The target is an HPt domain-containing protein from an unclassified Duganella.

Target sequence: MATPVDPAFHDRLQVLRDKYAASVPERMAAIRDALVLCQGSLIPSHIEQLHHALHSVAGSAGSFGLAPLGDEARRIEQMVRGVLEAGAPWFGIEAAIHTLLQWADKDFGAGKIAAHD

Starting minibinder: MSEEEILLSLVEDVVVDPEIIEYLQIMVEYLGDPRAPRILRRLRRLARSEGKSEEEKRRILREIARELIEIIRRQQRQ

All structures and effects on binding described here are computed predictions, and none has been measured.

## Variant 1: I20T/Q78L

The template, meaning the best design so far, is initially the starting binder. Its I20 rests against target S60 and F64, while Q78 grazes target M1. With I20T/Q78L, predicted affinity slips sharply. T20 only brushes its partners, L78 has no lasting contact, and binder D17 loses its hydrogen bond to target S56. A smaller, polar residue probably covers F64 poorly, though the two replacements are not separated.

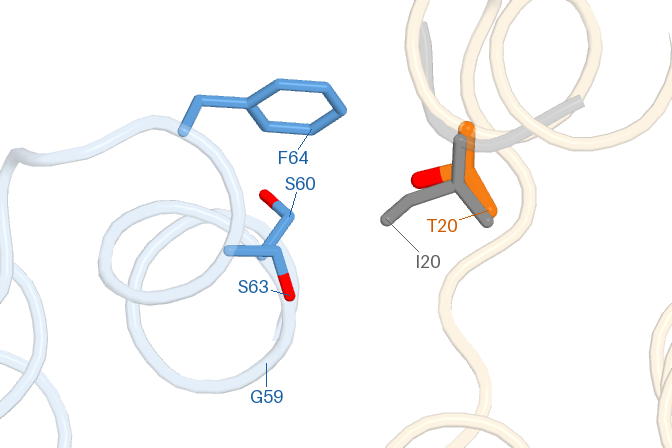
I20T near target G59, S60, S63 and F64, with the old side chain gray, the new one orange and target residues blue. Here and below, any dashes link polar atoms that lie close in one sampled model; some don't hold up in repeat predictions, and the text doesn't count them.

## Variant 2: D13T

Binder D13, in a loop, forms a salt bridge with target R74. The D13T variant is predicted to lose affinity. T13 only skims target H55, G59 and R74. Binder V15 gains contact with target S60, but this apparently cannot make up for the missing charge pair.

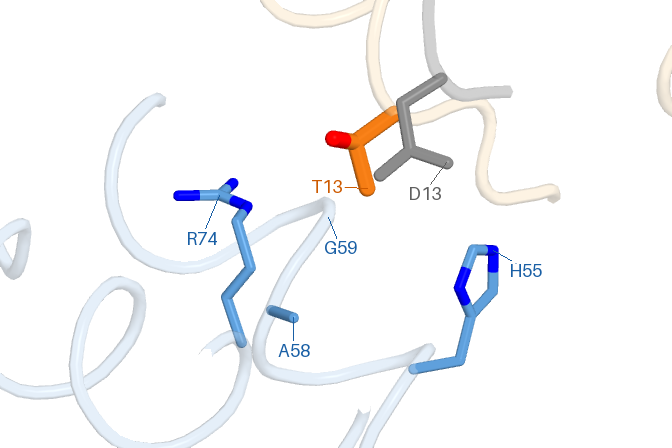
D13T with target H55, A58, G59 and R74.

## Variant 3: E22D/Y30A

In the binder's second helix, E22 lies against target L16 and pairs with K19, while Y30 covers target D6 and F9. The predicted outcome for E22D/Y30A is a large loss of affinity. The variant cannot be placed reliably on the target, so its contacts are unknown. Shortening the acid and removing the ring could each be responsible.

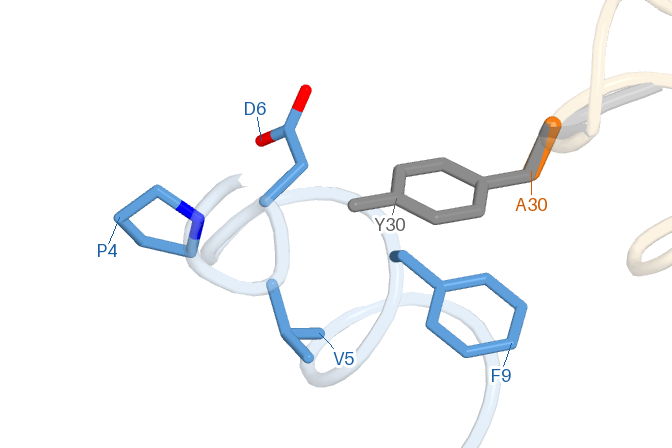
Y30A, overlaid on the template's pose, with target P4, V5, D6 and F9.

## Variant 4: D13Q

This replacement puts a neutral amide where binder D13 pairs with target R74. Of the template and D13Q, the better predicted binder is the template. Q13 still hydrogen-bonds to R74. Taken with the threonine result, this suggests that the negative charge matters and polarity alone is insufficient.

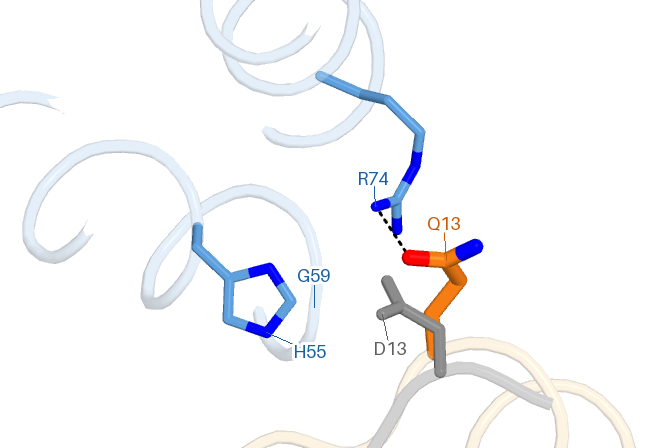
D13Q with target H55, G59 and R74.

## Variant 5: E29D/R58K

Binder E29 forms a salt bridge with target R12, and R58, in the fourth helix, has no persistent partner on the target. The computed effect of E29D/R58K is an improvement, and this variant becomes the template. D29 keeps the bridge, K58 grazes target H55, and binder I26 gains contact with target L16. The shorter acid may let the helix sit closer, but neither replacement can be credited alone.

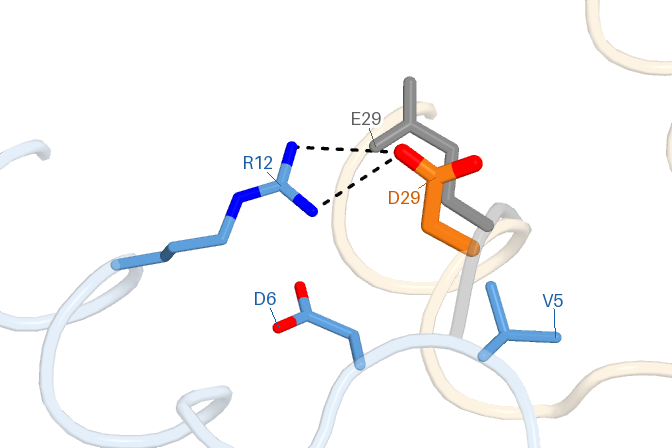
E29D with target V5, D6 and R12.

## Variant 6: D29R

Here the charge is reversed at binder D29, the partner of target R12. With D29R, modelled binding comes out weaker than for the template. R29 finds no stable contact, as might be expected when an arginine faces another arginine in place of an acid.

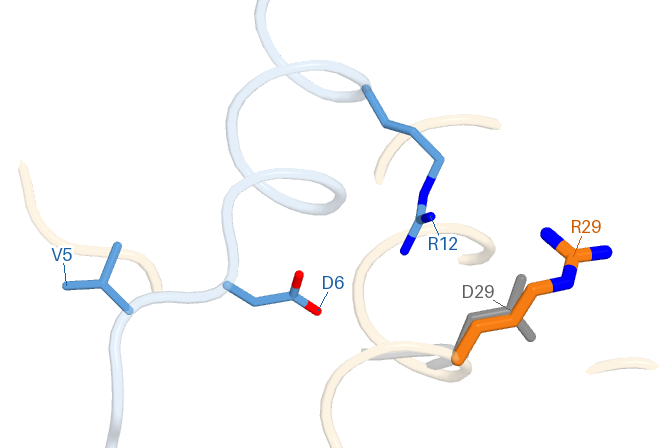
D29R with target V5, D6 and R12.

## Variant 7: D13E/Y30H

In the template, D13 pairs with target R74 and hydrogen-bonds to H55, while Y30 lies on target F9. Where D13E/Y30H is made, predicted affinity is preserved, and the template stays. E13 keeps the salt bridge without the bond to H55. H30 remains on F9 and adds a hydrogen bond to target D6. Retaining an acid and an aromatic ring seems sufficient, although opposing effects could be cancelling.

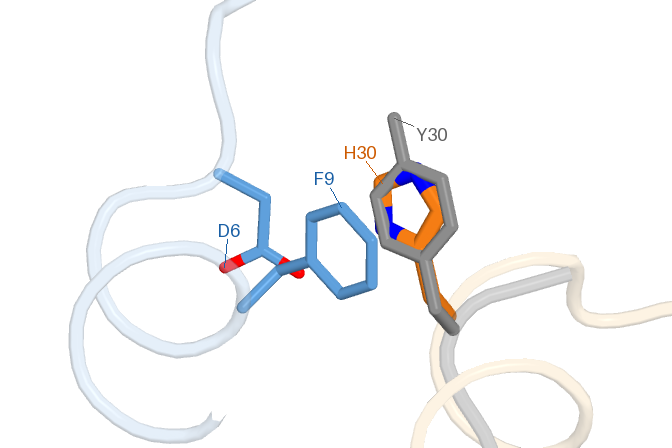
Y30H with target D6 and F9.

## Variant 8: D29S

A small, neutral serine takes the place of binder D29 opposite target R12. The D29S variant is expected to lose much of its affinity. S29 holds no contact with the target. Both serine and arginine give up the salt bridge, which points to a need for an acid here; the contacts do not explain why serine fares worse.

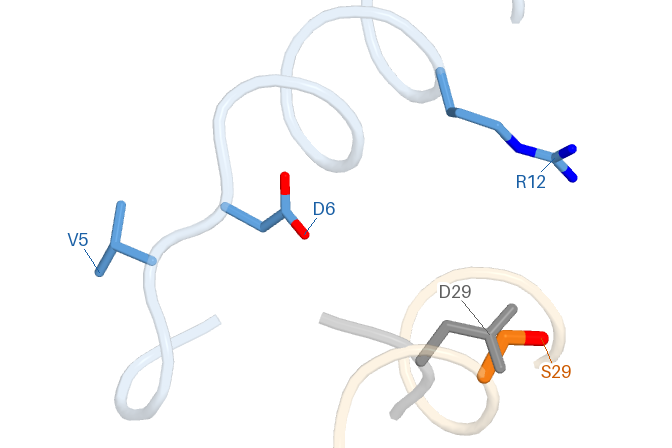
D29S with target V5, D6 and R12.

## Variant 9: E22Q/G32R

Binder E22 touches target L16 and pairs with K19, while the loop residue G32 has no regular target contact. For E22Q/G32R, the prediction is a loss of affinity. Q22 keeps L16 but offers K19 only a hydrogen bond, and R32 engages nothing. Binder I26 and M27 lose target L16 and F9 respectively, and D13 comes near the like-charged target E77, despite new contacts from D17 to target S60 and Y30 to target R12. Either the lost charge or the loss of a flexible glycine could be the cause.

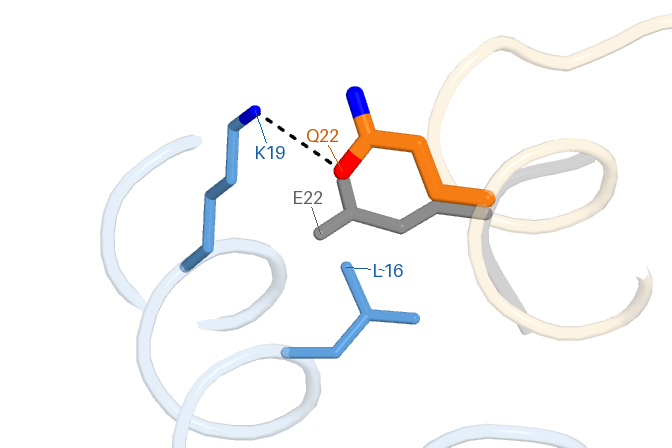
E22Q with target L16 and K19.

## Variant 10: E19H

Binder E19 sits against target L16, Y20 and F64 and forms salt bridges with K19 and R27. Between the template and E19H, the better predicted binder is the variant, which becomes the new template. H19 lies against L16, K19, Y20 and F64 and hydrogen-bonds to R27. A ring may suit this partly hydrophobic site well enough to outweigh the lost salt bridges, particularly as binder E22 and D17 also supply acids for K19 and R27.

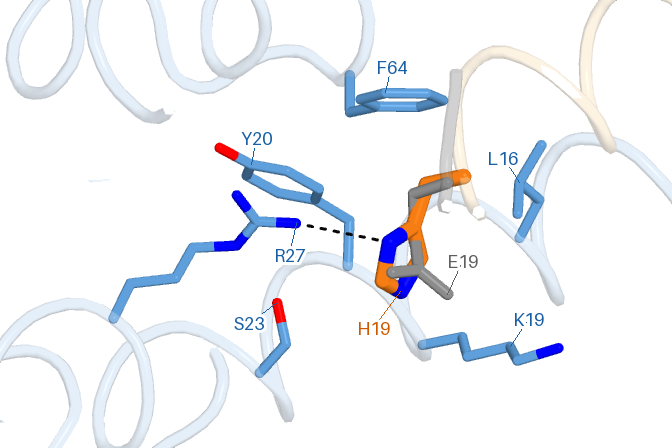
E19H with target L16, K19, Y20, S23, R27 and F64.

## Variant 11: D13Q/I20W

Binder D13 pairs with target R74, and I20 fits against target S60 and F64. The computed effect of D13Q/I20W is a large reduction in binding. No dependable binding arrangement emerges. D13Q was already unfavorable alone on an earlier template, and tryptophan probably adds to the damage by crowding a site that accommodates isoleucine.

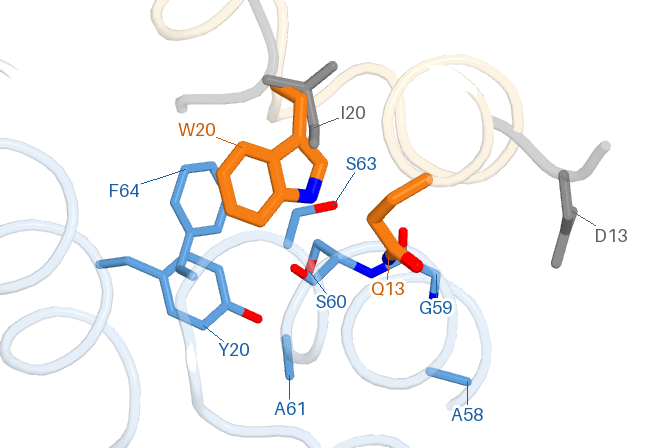
I20W and D13Q, overlaid on the template's pose, with target Y20, A58, G59, S60, A61, S63 and F64.

## Variant 12: Y30L/Q76R

Binder Y30 rests on target F9, while Q76, in the fourth helix, has no sustained target contact. With Y30L/Q76R, predicted binding comes out much weaker. L30 still touches F9, and R76 stays unengaged. Binder I26 loses target L16 as Y23 gains it, and V15 trades target S60 for S56. The histidine and alanine variants also fit a preference for a ring at position 30, but each of these tests includes a second replacement.

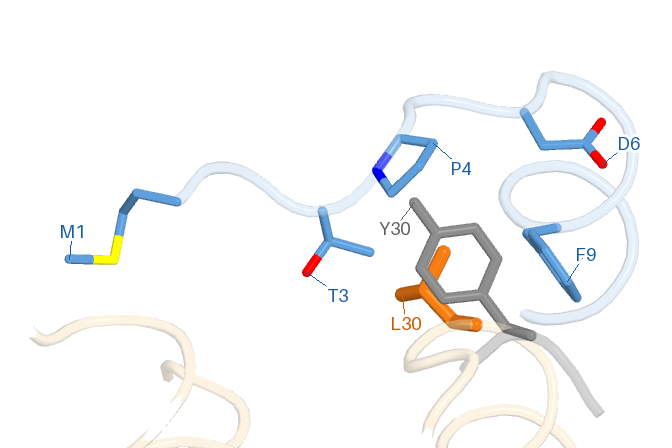
Y30L with target M1, T3, P4, D6 and F9.

## Variant 13: M1P/Q25M

Binder M1 brushes target G62, and Q25, in the second helix, makes no consistent target contact. With M1P/Q25M, modelled affinity is preserved, so the template stays. P1 brushes G62 in the same way, M25 remains uninvolved, and binder D13 gains a hydrogen bond to target H55. Both replaced positions appear peripheral.

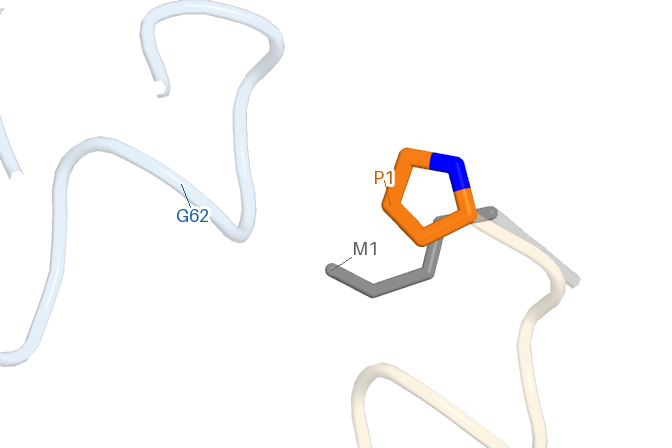
M1P with target G62.

## Variant 14: E3V

In the binder's first helix, E3 leans against target F9. The E3V variant is predicted to lose affinity. V3 touches target M1 instead. Binder M27 and I26 lose target F9 and L16 respectively, and D13 approaches the like-charged target E77. Binder V15 also moves from target S60 to S56, and binder M1 settles against target G62. Valine may be too short to reach F9, loosening the surrounding hydrophobic contacts.

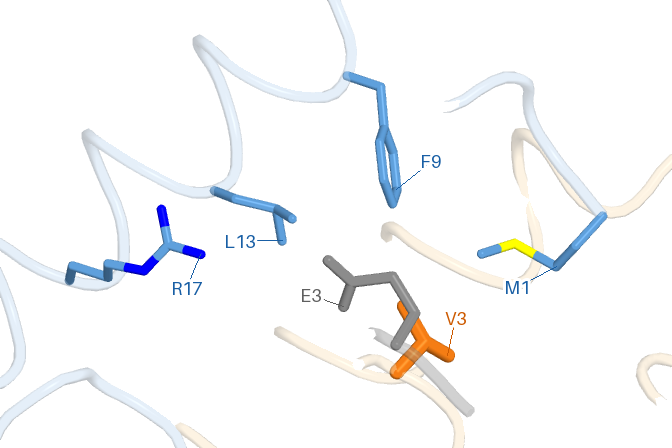
E3V with target M1, F9, L13 and R17.

## Variant 15: V15P/K52L

The binder's loop residue V15 lies across target H55, G59 and S60, while K52, in another loop, has no fixed partner on the target. The predicted outcome for V15P/K52L is essentially unchanged affinity, and the template is kept. P15 retains G59 and S60, and L52 stays unengaged. Binder D13 now rests against target H55 and hydrogen-bonds to it, perhaps compensating for the contact that proline gives up.

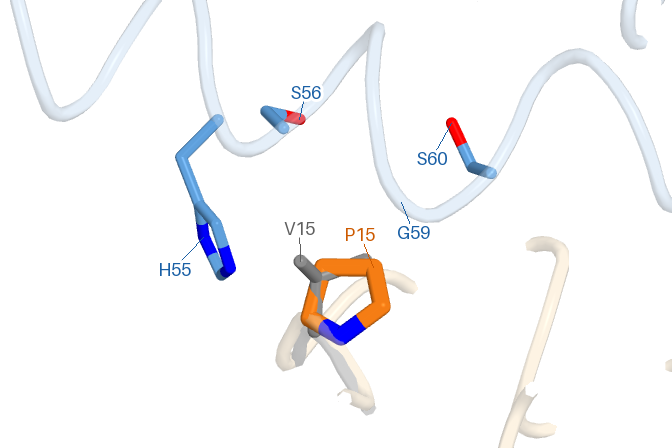
V15P with target H55, S56, G59 and S60.

## Variant 16: I26V

Binder I26 spans target F9, R12, L13 and L16. Of the template and I26V, the template is expected to bind better. V26 no longer reaches L13, and binder H19 loses target L16 while Y23 picks it up. Removing just one carbon seems to leave this hydrophobic patch underfilled.

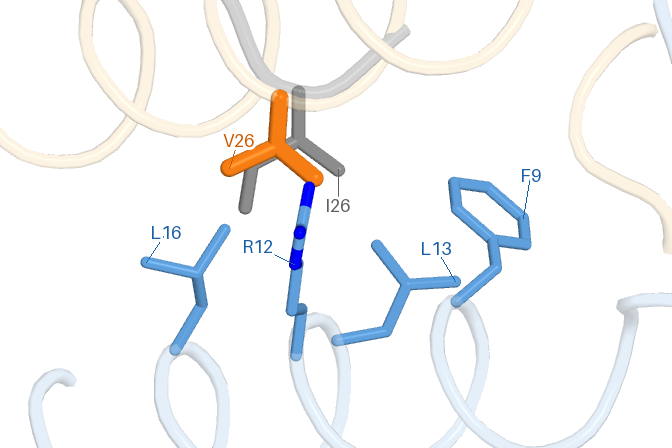
I26V with target F9, R12, L13 and L16.

## Variant 17: V11A/I69V

Neither binder V11, in the first helix, nor I69, in the fourth, keeps contact with the target. The computed effect of V11A/I69V is neutral, leaving the template in place. The smaller residues are likewise clear of the interface, and the binder's fold apparently tolerates the trimming.

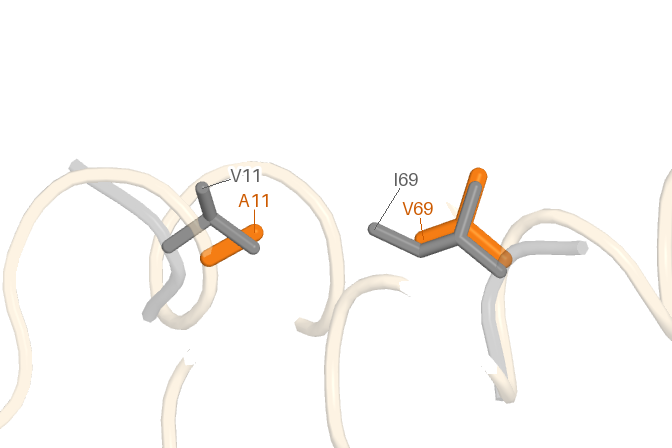
V11A and I69V, with no target residue close enough to be drawn.

## Variant 18: E67D

Binder E67, in the fourth helix, does not engage the target. With E67D, predicted binding comes out about equal to that of the template, which is retained. D67 keeps the charge and also makes no contact. Binder D13 again gains a hydrogen bond to target H55, a bond that comes and goes with little apparent consequence.

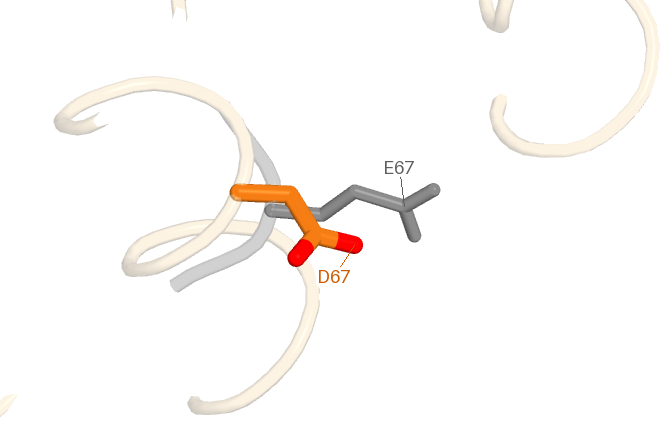
E67D, with no target residue near enough to be shown.

## Variant 19: I20L

Binder I20, against target S60 and F64, is exchanged for its isomer. Where I20L is made, predicted affinity falls steeply. L20 keeps only F64, and the binder shifts on the target. Binder D13 loses its salt bridge to target R74, I6 moves from target S63 to L13, and V16 displaces V15 at target H55. Binder S9 gains a hydrogen bond to target S63. Since leucine matches isoleucine in size and hydrophobicity, shape is the likely issue, which also fits the threonine and tryptophan variants.

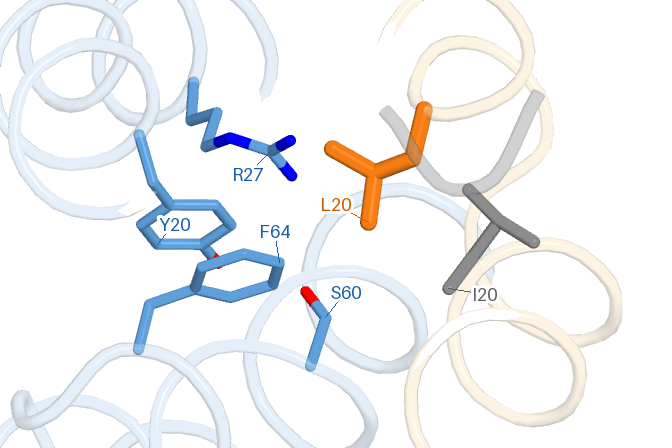
I20L, with the template overlaid on the variant's pose, near target Y20, R27, S60 and F64.

## The final design

The best design is variant 10, which carries E19H/E29D/R58K relative to the start. It is predicted to bind far better than the starting binder, and its interface is modelled with confidence.

Final sequence: MSEEEILLSLVEDVVVDPHIIEYLQIMVDYLGDPRAPRILRRLRRLARSEGKSEEEKKRILREIARELIEIIRRQQRQ

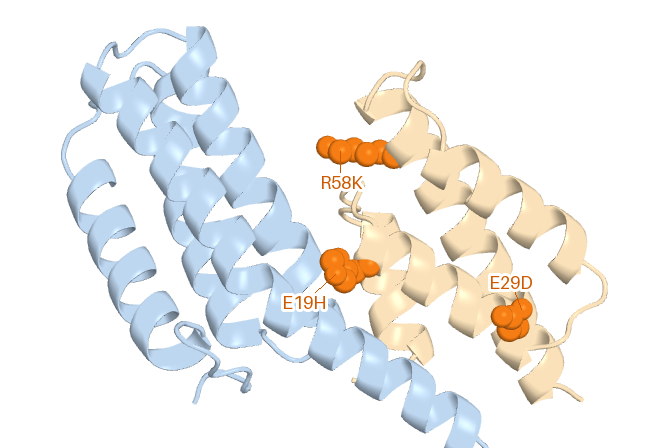
The whole final complex, with the target pale blue, the binder pale orange and side chains that differ from the start as orange spheres.

## What the target wants

The predictions favor a binder whose second helix closely covers target F9, L13, L16, Y20 and F64. They favor isoleucine at binder position 20, against S60 and F64, and at 26, where valine falls short. Histidine is preferred to glutamate at 19, and an aromatic ring, tyrosine or histidine, appears to suit 30. Binder E3 is preferred to valine beside target F9. Binder I6, Y23 and M27 also contribute nonpolar contacts but remain untested.

Around this core, the predictions favor acids facing the target's basic residues: binder 13 opposite R74, 29 opposite R12 and, less certainly, 22 opposite K19. The untested binder D17 pairs with target R27. Binder position 15 accepts valine or proline, and 1, 11, 25, 52, 67 and 69 tolerate the replacements tried.

The changes to avoid, on these predictions, are removing the negative charge at 13 or 29, altering the size or branching at 20, shortening 3 or 26, and probably giving up the ring at 30.